# Editing a minibinder against 2-hydroxychromene-2-carboxylate isomerase

The target is 2-hydroxychromene-2-carboxylate isomerase from Hyphomicrobiales.

Target sequence: MTARIETYYDFRSPYAYFADYRVRKGNLGFADDVEWVGRPIFIDVILNLQNGRDPWAPYVDTLIPPKRAYLMADIRRMAEFYGAPCRPSWKCPARPNQVPALCVASLLSGPTEKIFRSAIFDGLWHEQKDISHPAVLRELLSRAGGDPALLEQAGDPSVHDALTQQTVQAYQSGVFGTPTFVWNGEIFFGADRLDVLAWKINRAARQPA

Starting binder sequence: MSEDEEAVAVIVKAMRKQDYSKYDIEDLEENLAMLKRQLKKVKDPELRKQIEELIKRLEKELKRQRSQ

The two are predicted to dock like this:
């Protein structure tokens, strides 16, 4: 029986990139094949809801300086620890616009979604591509085998509305950050929980209910 | 009420708490357009009424800012 793992992600999260990188490298200890299901979400909507704000309120950086310093240092060391390339081209407070890429991803499924998601993560975190640029999105969608018409479709405001609603639904079900993995209703938060997830699934397969 | 309508209700509840005098014209216009799209889809009578009330609030604030 193939375990099905939902992966909630936003491209602007370095830890979601690390999780995607680790899954692709495959040294996580899963005894059997698993089905990875990608669930793009808007992390800013979740953060706004957590702070009692309008889901669509403009982003507000609430990090105090010591926590920001810790996160910047942790991103560097975790990239080194995982062996993941990490060379973003932007500087704080500037942020990449990942919204168009998330909207495209929300229209994809199966292997196409998985290839596209990894290509966007690599483009943003390693290859220093502007993932908001239509030409970049068109190329990465084409390489994933996606229908080029989806790029125009993803620009429809109704796609953004639907993804926002899906994000709120994820929040209502317990998703509070990215990356989040869900298996059999159980939530595992963070790239550093993938080994625990594998352990848990392997154990369940040896002891069926 | 459907899971989609429940998500819209969460959004609407959060929006009802906001001070729209702090929003710029572009944000007001985007929120207004979103609410109008939702009104075409939402069937629950109470949620529809809440969306209509928000639309009126945003239109009033938008008119106020454009007159300045």

Every structure and binding effect described here is a computed prediction, not a measurement.

1. The binder edits I11F + M34W are predicted to weaken binding relative to the parent, the best design so far, here the starting sequence. I11, in the binder's first helix, rests against target P55 and V168, while M34, in its second, grazes target D161. Both replacements add bulk and may crowd the interface, but the variant cannot be placed reliably, so its contacts are unknown.

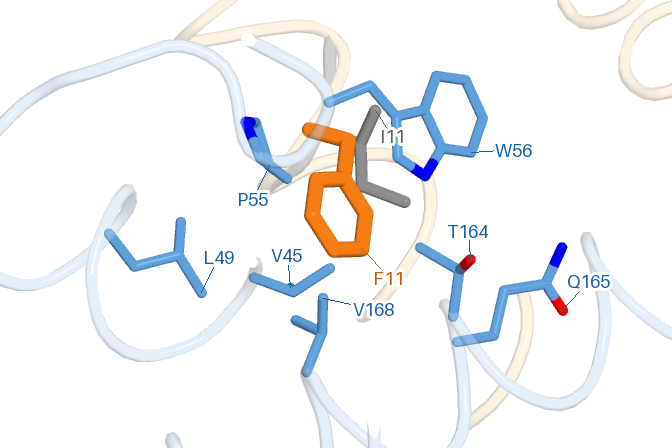
I11F is overlaid on the parent's pose near target P55, W56 and V168, with the old side chain gray, the new one orange and target residues blue. Only one of the repeated predictions is pictured each time, with dashes for its possible hydrogen bonds; some don't hold up in repeat predictions, and the text doesn't count them.

2. With I11Y + A14D, the design is less likely to bind, by the model. Binder A14 lightly touches the target loop at R53, D54 and P55. The new arrangement is uncertain, but aspartate could repel target D54, and tyrosine may be too large for the isoleucine's space.

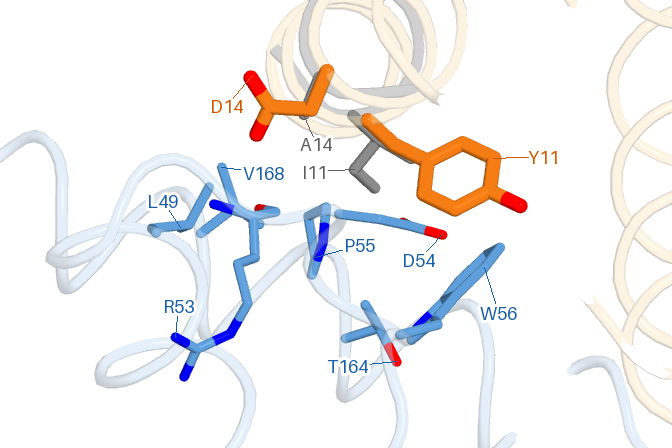
I11Y + A14D is shown on the parent's pose beside target R53, D54, P55 and V168.

3. V8Y + I11L + Y23H is expected to reduce affinity. In the parent, V8 lies against target Q165, and Y23, in a binder loop, hydrogen-bonds to target D54. Tyrosine is much larger than valine, leucine branches differently from isoleucine, and histidine has less reach than tyrosine. Without a dependable structure, any of these could be responsible.

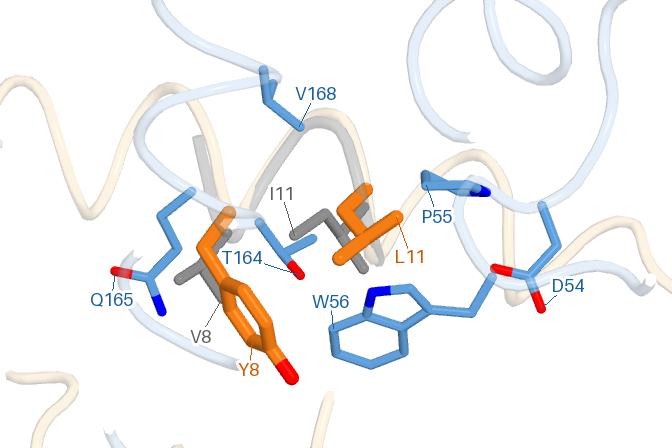
V8Y and I11L are superimposed on the parent's pose near target P55, Q165 and V168.

4. Weaker binding is predicted for I11T + N31V. Threonine offers less nonpolar surface to target P55 and V168, and valine removes the amide of binder N31, which just reaches target D54. Each may suit its surroundings less well, although the model settles on no clear placement.

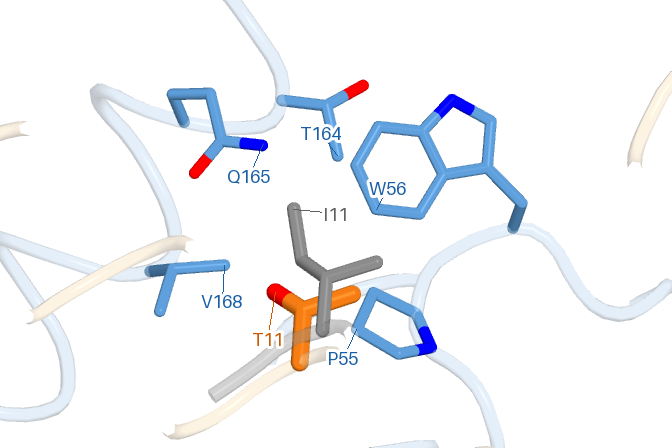
I11T appears with target P55, W56 and V168.

5. E6D + V10S makes the design less likely to bind, by the model. Binder E6 only brushes target Q172, whereas V10 nestles against target L49, V168 and Q172. Losing that largely hydrophobic contact to a small polar serine is a plausible cause, but the edits are not separated and the new contacts are unresolved.

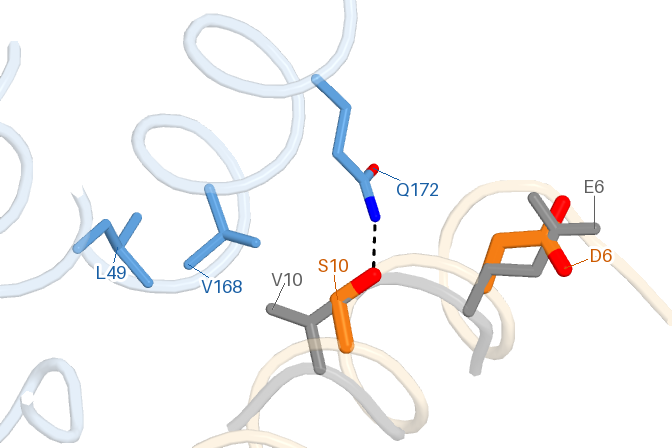
E6D + V10S is drawn beside target L49, V168 and Q172.

6. The pair A14L + R37P is predicted to weaken binding. Binder R37 forms a salt bridge with target D161; proline cannot do so, and it also tends to disrupt helices. Leucine may additionally crowd the target loop beside binder position 14. No trustworthy pose is available to check either idea.

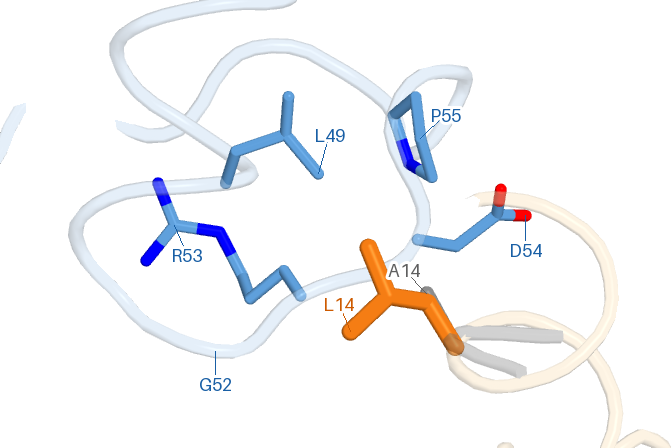
A14L is laid over the parent's pose near target R53, D54 and P55.

7. Affinity is expected to fall with E3P + M34F + K41L. Binder E3 hydrogen-bonds through its backbone to target Q169, M34 is a marginal contact, and K41 has no lasting target partner. Proline might disturb the backbone interaction, but the variant's placement is uncertain and the cause stays open. The starting sequence is still the parent.

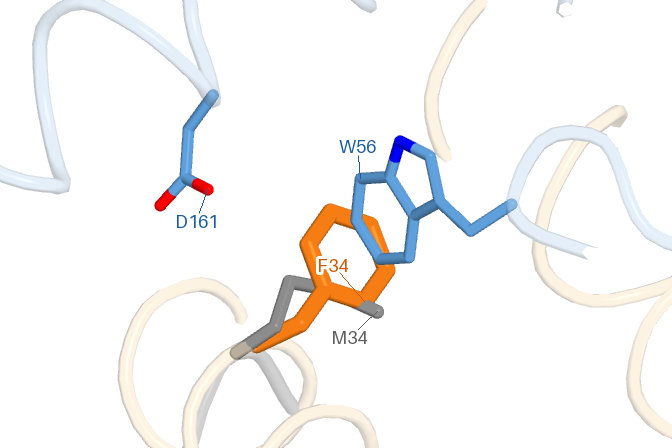
M34F is shown on the parent's pose with target W56 and D161.

8. D4N + N31R is predicted to strengthen binding greatly. Binder N4 keeps the hydrogen bond that D4 makes to target Q169. Where N31 only skims target D54, R31 forms a salt bridge with it, lies against target W56 and hydrogen-bonds to that tryptophan's backbone. Binder I11, Y23 and R37 also gain packing against target W56, D54 and P157, respectively. A long, positive side chain suits a loop that is both acidic and aromatic, so R31 is the likelier contributor, though neither edit is tested alone. Both are carried forward.

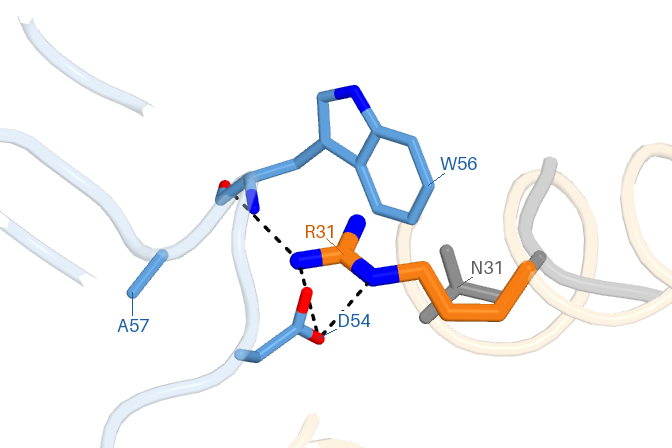
N31R appears beside target D54, W56 and A57.

9. R31H + M34F + S67G leaves predicted binding about the same. Binder H31 contacts target D54 and W56, but a hydrogen bond to D54 replaces the salt bridge, and the backbone bond is gone. Binder M34 lies against target W56 in this parent; F34 meets both W56 and D161. Packing on target P55 passes from binder I11 to A14, and position 67 makes no steady contact either way. Gains and losses may cancel, and the parent is retained.

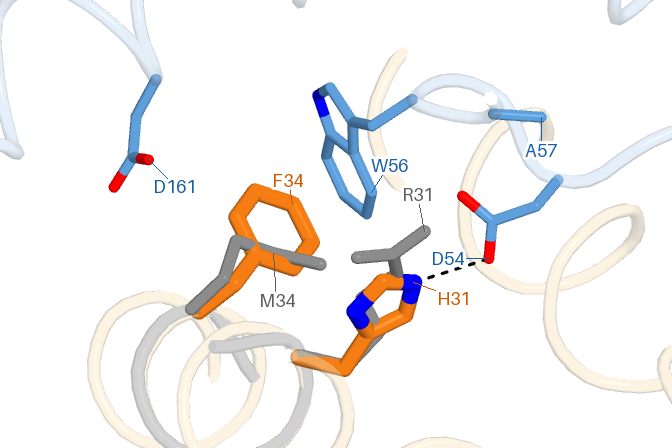
R31H and M34F are drawn with target D54, W56 and D161.

10. With Q18N + Y23N + R37M, the design is far less likely to bind, by the model. Binder Q18 hydrogen-bonds to the backbone of target G52 and leans on R53 and D54. Binder Y23 bonds to target D54, and R37 pairs with target D161. The variant has no reliable pose, but the shorter asparagines may fail to reach the loop, and neutral methionine cannot form a salt bridge.

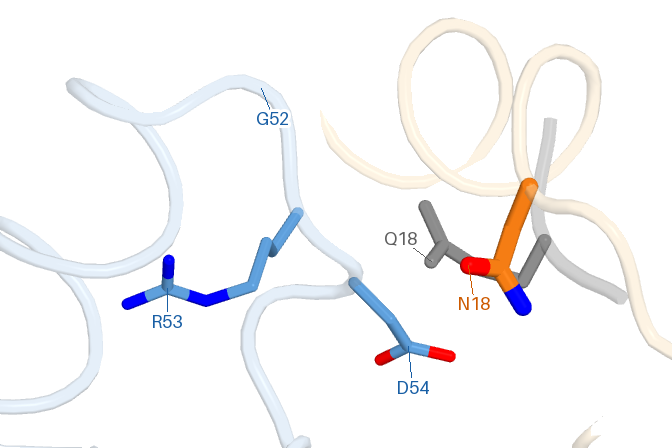
Q18N is shown next to target G52, R53 and D54.

11. V8L + R31V + M34E is expected to reduce affinity sharply. Valine can reproduce neither R31's salt bridge to target D54 nor its hydrogen bond to target W56. Glutamate puts a negative charge near target W56 and D161, and leucine adds bulk against target Q165. These liabilities are inferred from the parent, since the variant's position is unclear.

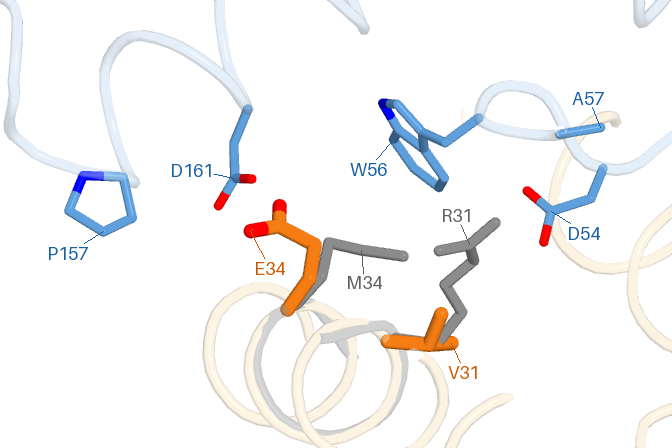
R31V and M34E are overlaid on the parent's pose near target D54, W56 and D161.

12. E3K + D24T + K41L is expected to enhance affinity. Binder K3 keeps the backbone hydrogen bond to target Q169, position 24 has no steady contact before or after, and L41 gives up a faint touch on target S158. The contacts do not explain the gain. All three edits join the parent.

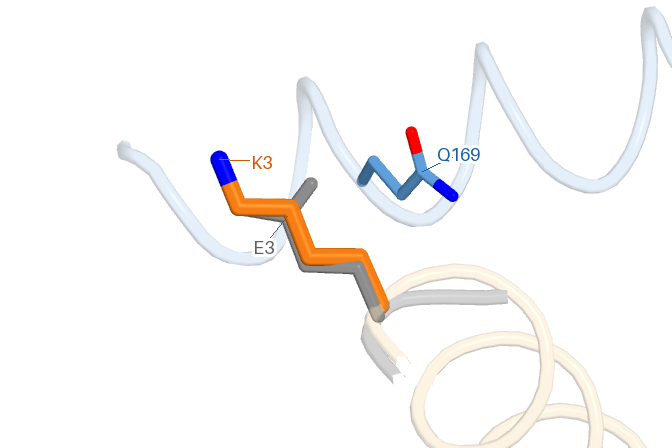
E3K appears beside target Q169.

13. K3M + I11V is predicted to weaken binding. Binder M3 preserves the backbone bond to target Q169. V11 sits against target P55 and W56 but lacks isoleucine's contact with target V168. Valine may be too short to span this patch, although an effect of K3M cannot be excluded. Neither edit is kept.

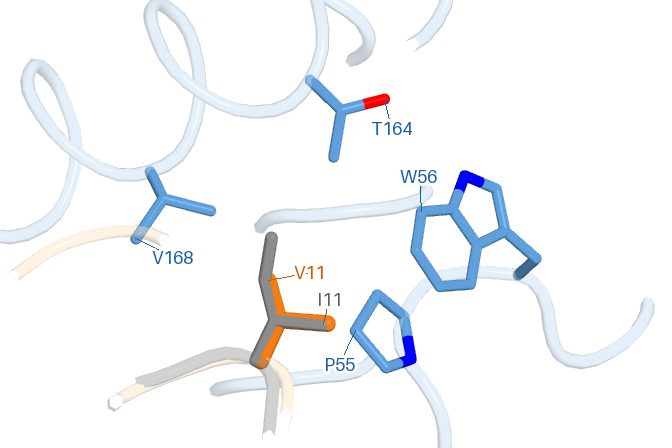
I11V is drawn with target P55, W56 and V168.

14. Much weaker binding is predicted for R31V + M34Y + R37H. Replacing both binder arginines removes the salt bridges to target D54 and D161, and probably their packing on target W56 and P157 too. This could account for the loss, but no firm structure emerges, and the effect of tyrosine in place of the lightly engaged M34 is unknown.

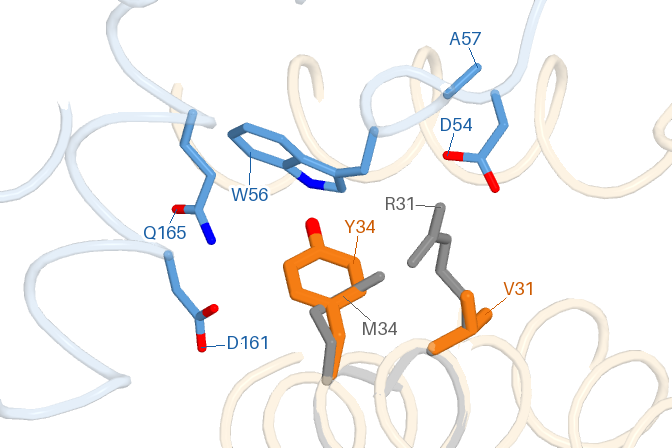
R31V and M34Y are superimposed on the parent's pose beside target D54, W56 and D161.

15. E30W + M34F makes the design more likely to bind, by the model. Binder E30 has no stable target contact, whereas W30 lies against target W56 and H160. F34 turns methionine's glancing touch on target D161 into packing against D161 and W56, and binder M15 now meets W56 as well. Enclosing this target tryptophan with nonpolar side chains plausibly explains the gain. M34F also occurs in rounds 7 and 9 without a net benefit, so its own contribution is uncertain. Both edits are kept.

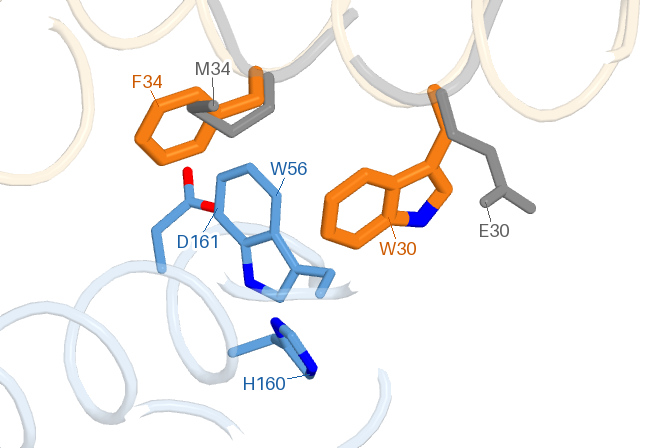
E30W + M34F is shown with target W56, H160 and D161.

The best design overall comes from round 15 and carries E3K + D4N + D24T + E30W + N31R + M34F + K41L. It is predicted to bind far more strongly than the starting binder, and its interface is modelled with confidence.

Final binder sequence: MSKNEEAVAVIVKAMRKQDYSKYTIEDLEWRLAFLKRQLKLVKDPELRKQIEELIKRLEKELKRQRSQ

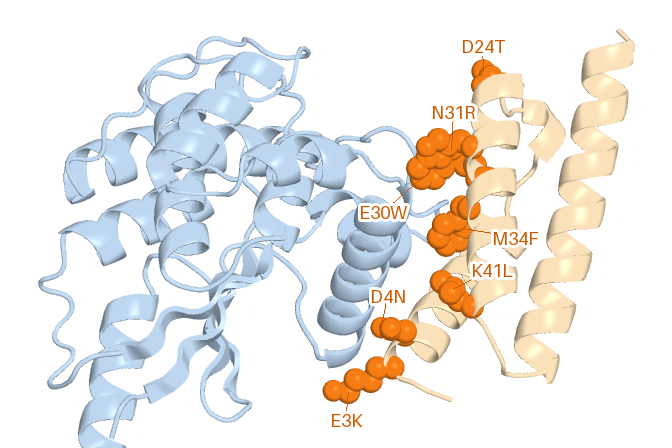
The final complex has the target in pale blue, the binder in pale orange and the side chains that differ from the start as orange spheres.

Against this target, the predictions favor nonpolar packing supported by salt bridges. On the binder's first helix, compact hydrophobic residues (A7, V8, V10, I11 and A14) cover the surface around target L49, P55, Q165 and V168, and every variant that replaces I11 fares worse. Aromatic rings at binder positions 30 and 34, together with M15, gather around target W56. Arginines at binder positions 31 and 37 pair with target D54 and D161, although histidine at 31 is tolerated in one combination. Polar groups complete the interface: binder Q18 and Y23 hydrogen-bond to the target loop at G52 and D54, Q38 to target D161 and Q165, and N4 and the backbone of position 3 to target Q169.

Because every round combines edits, the cautions are inferences. The predictions disfavor designs that reshape binder position 11, make position 10 small and polar, shorten the side chains at 18 and 23, or put proline in the contacting helices. They also argue against acidic residues at 14 or 34, valine at 31 and loss of the arginine at 37.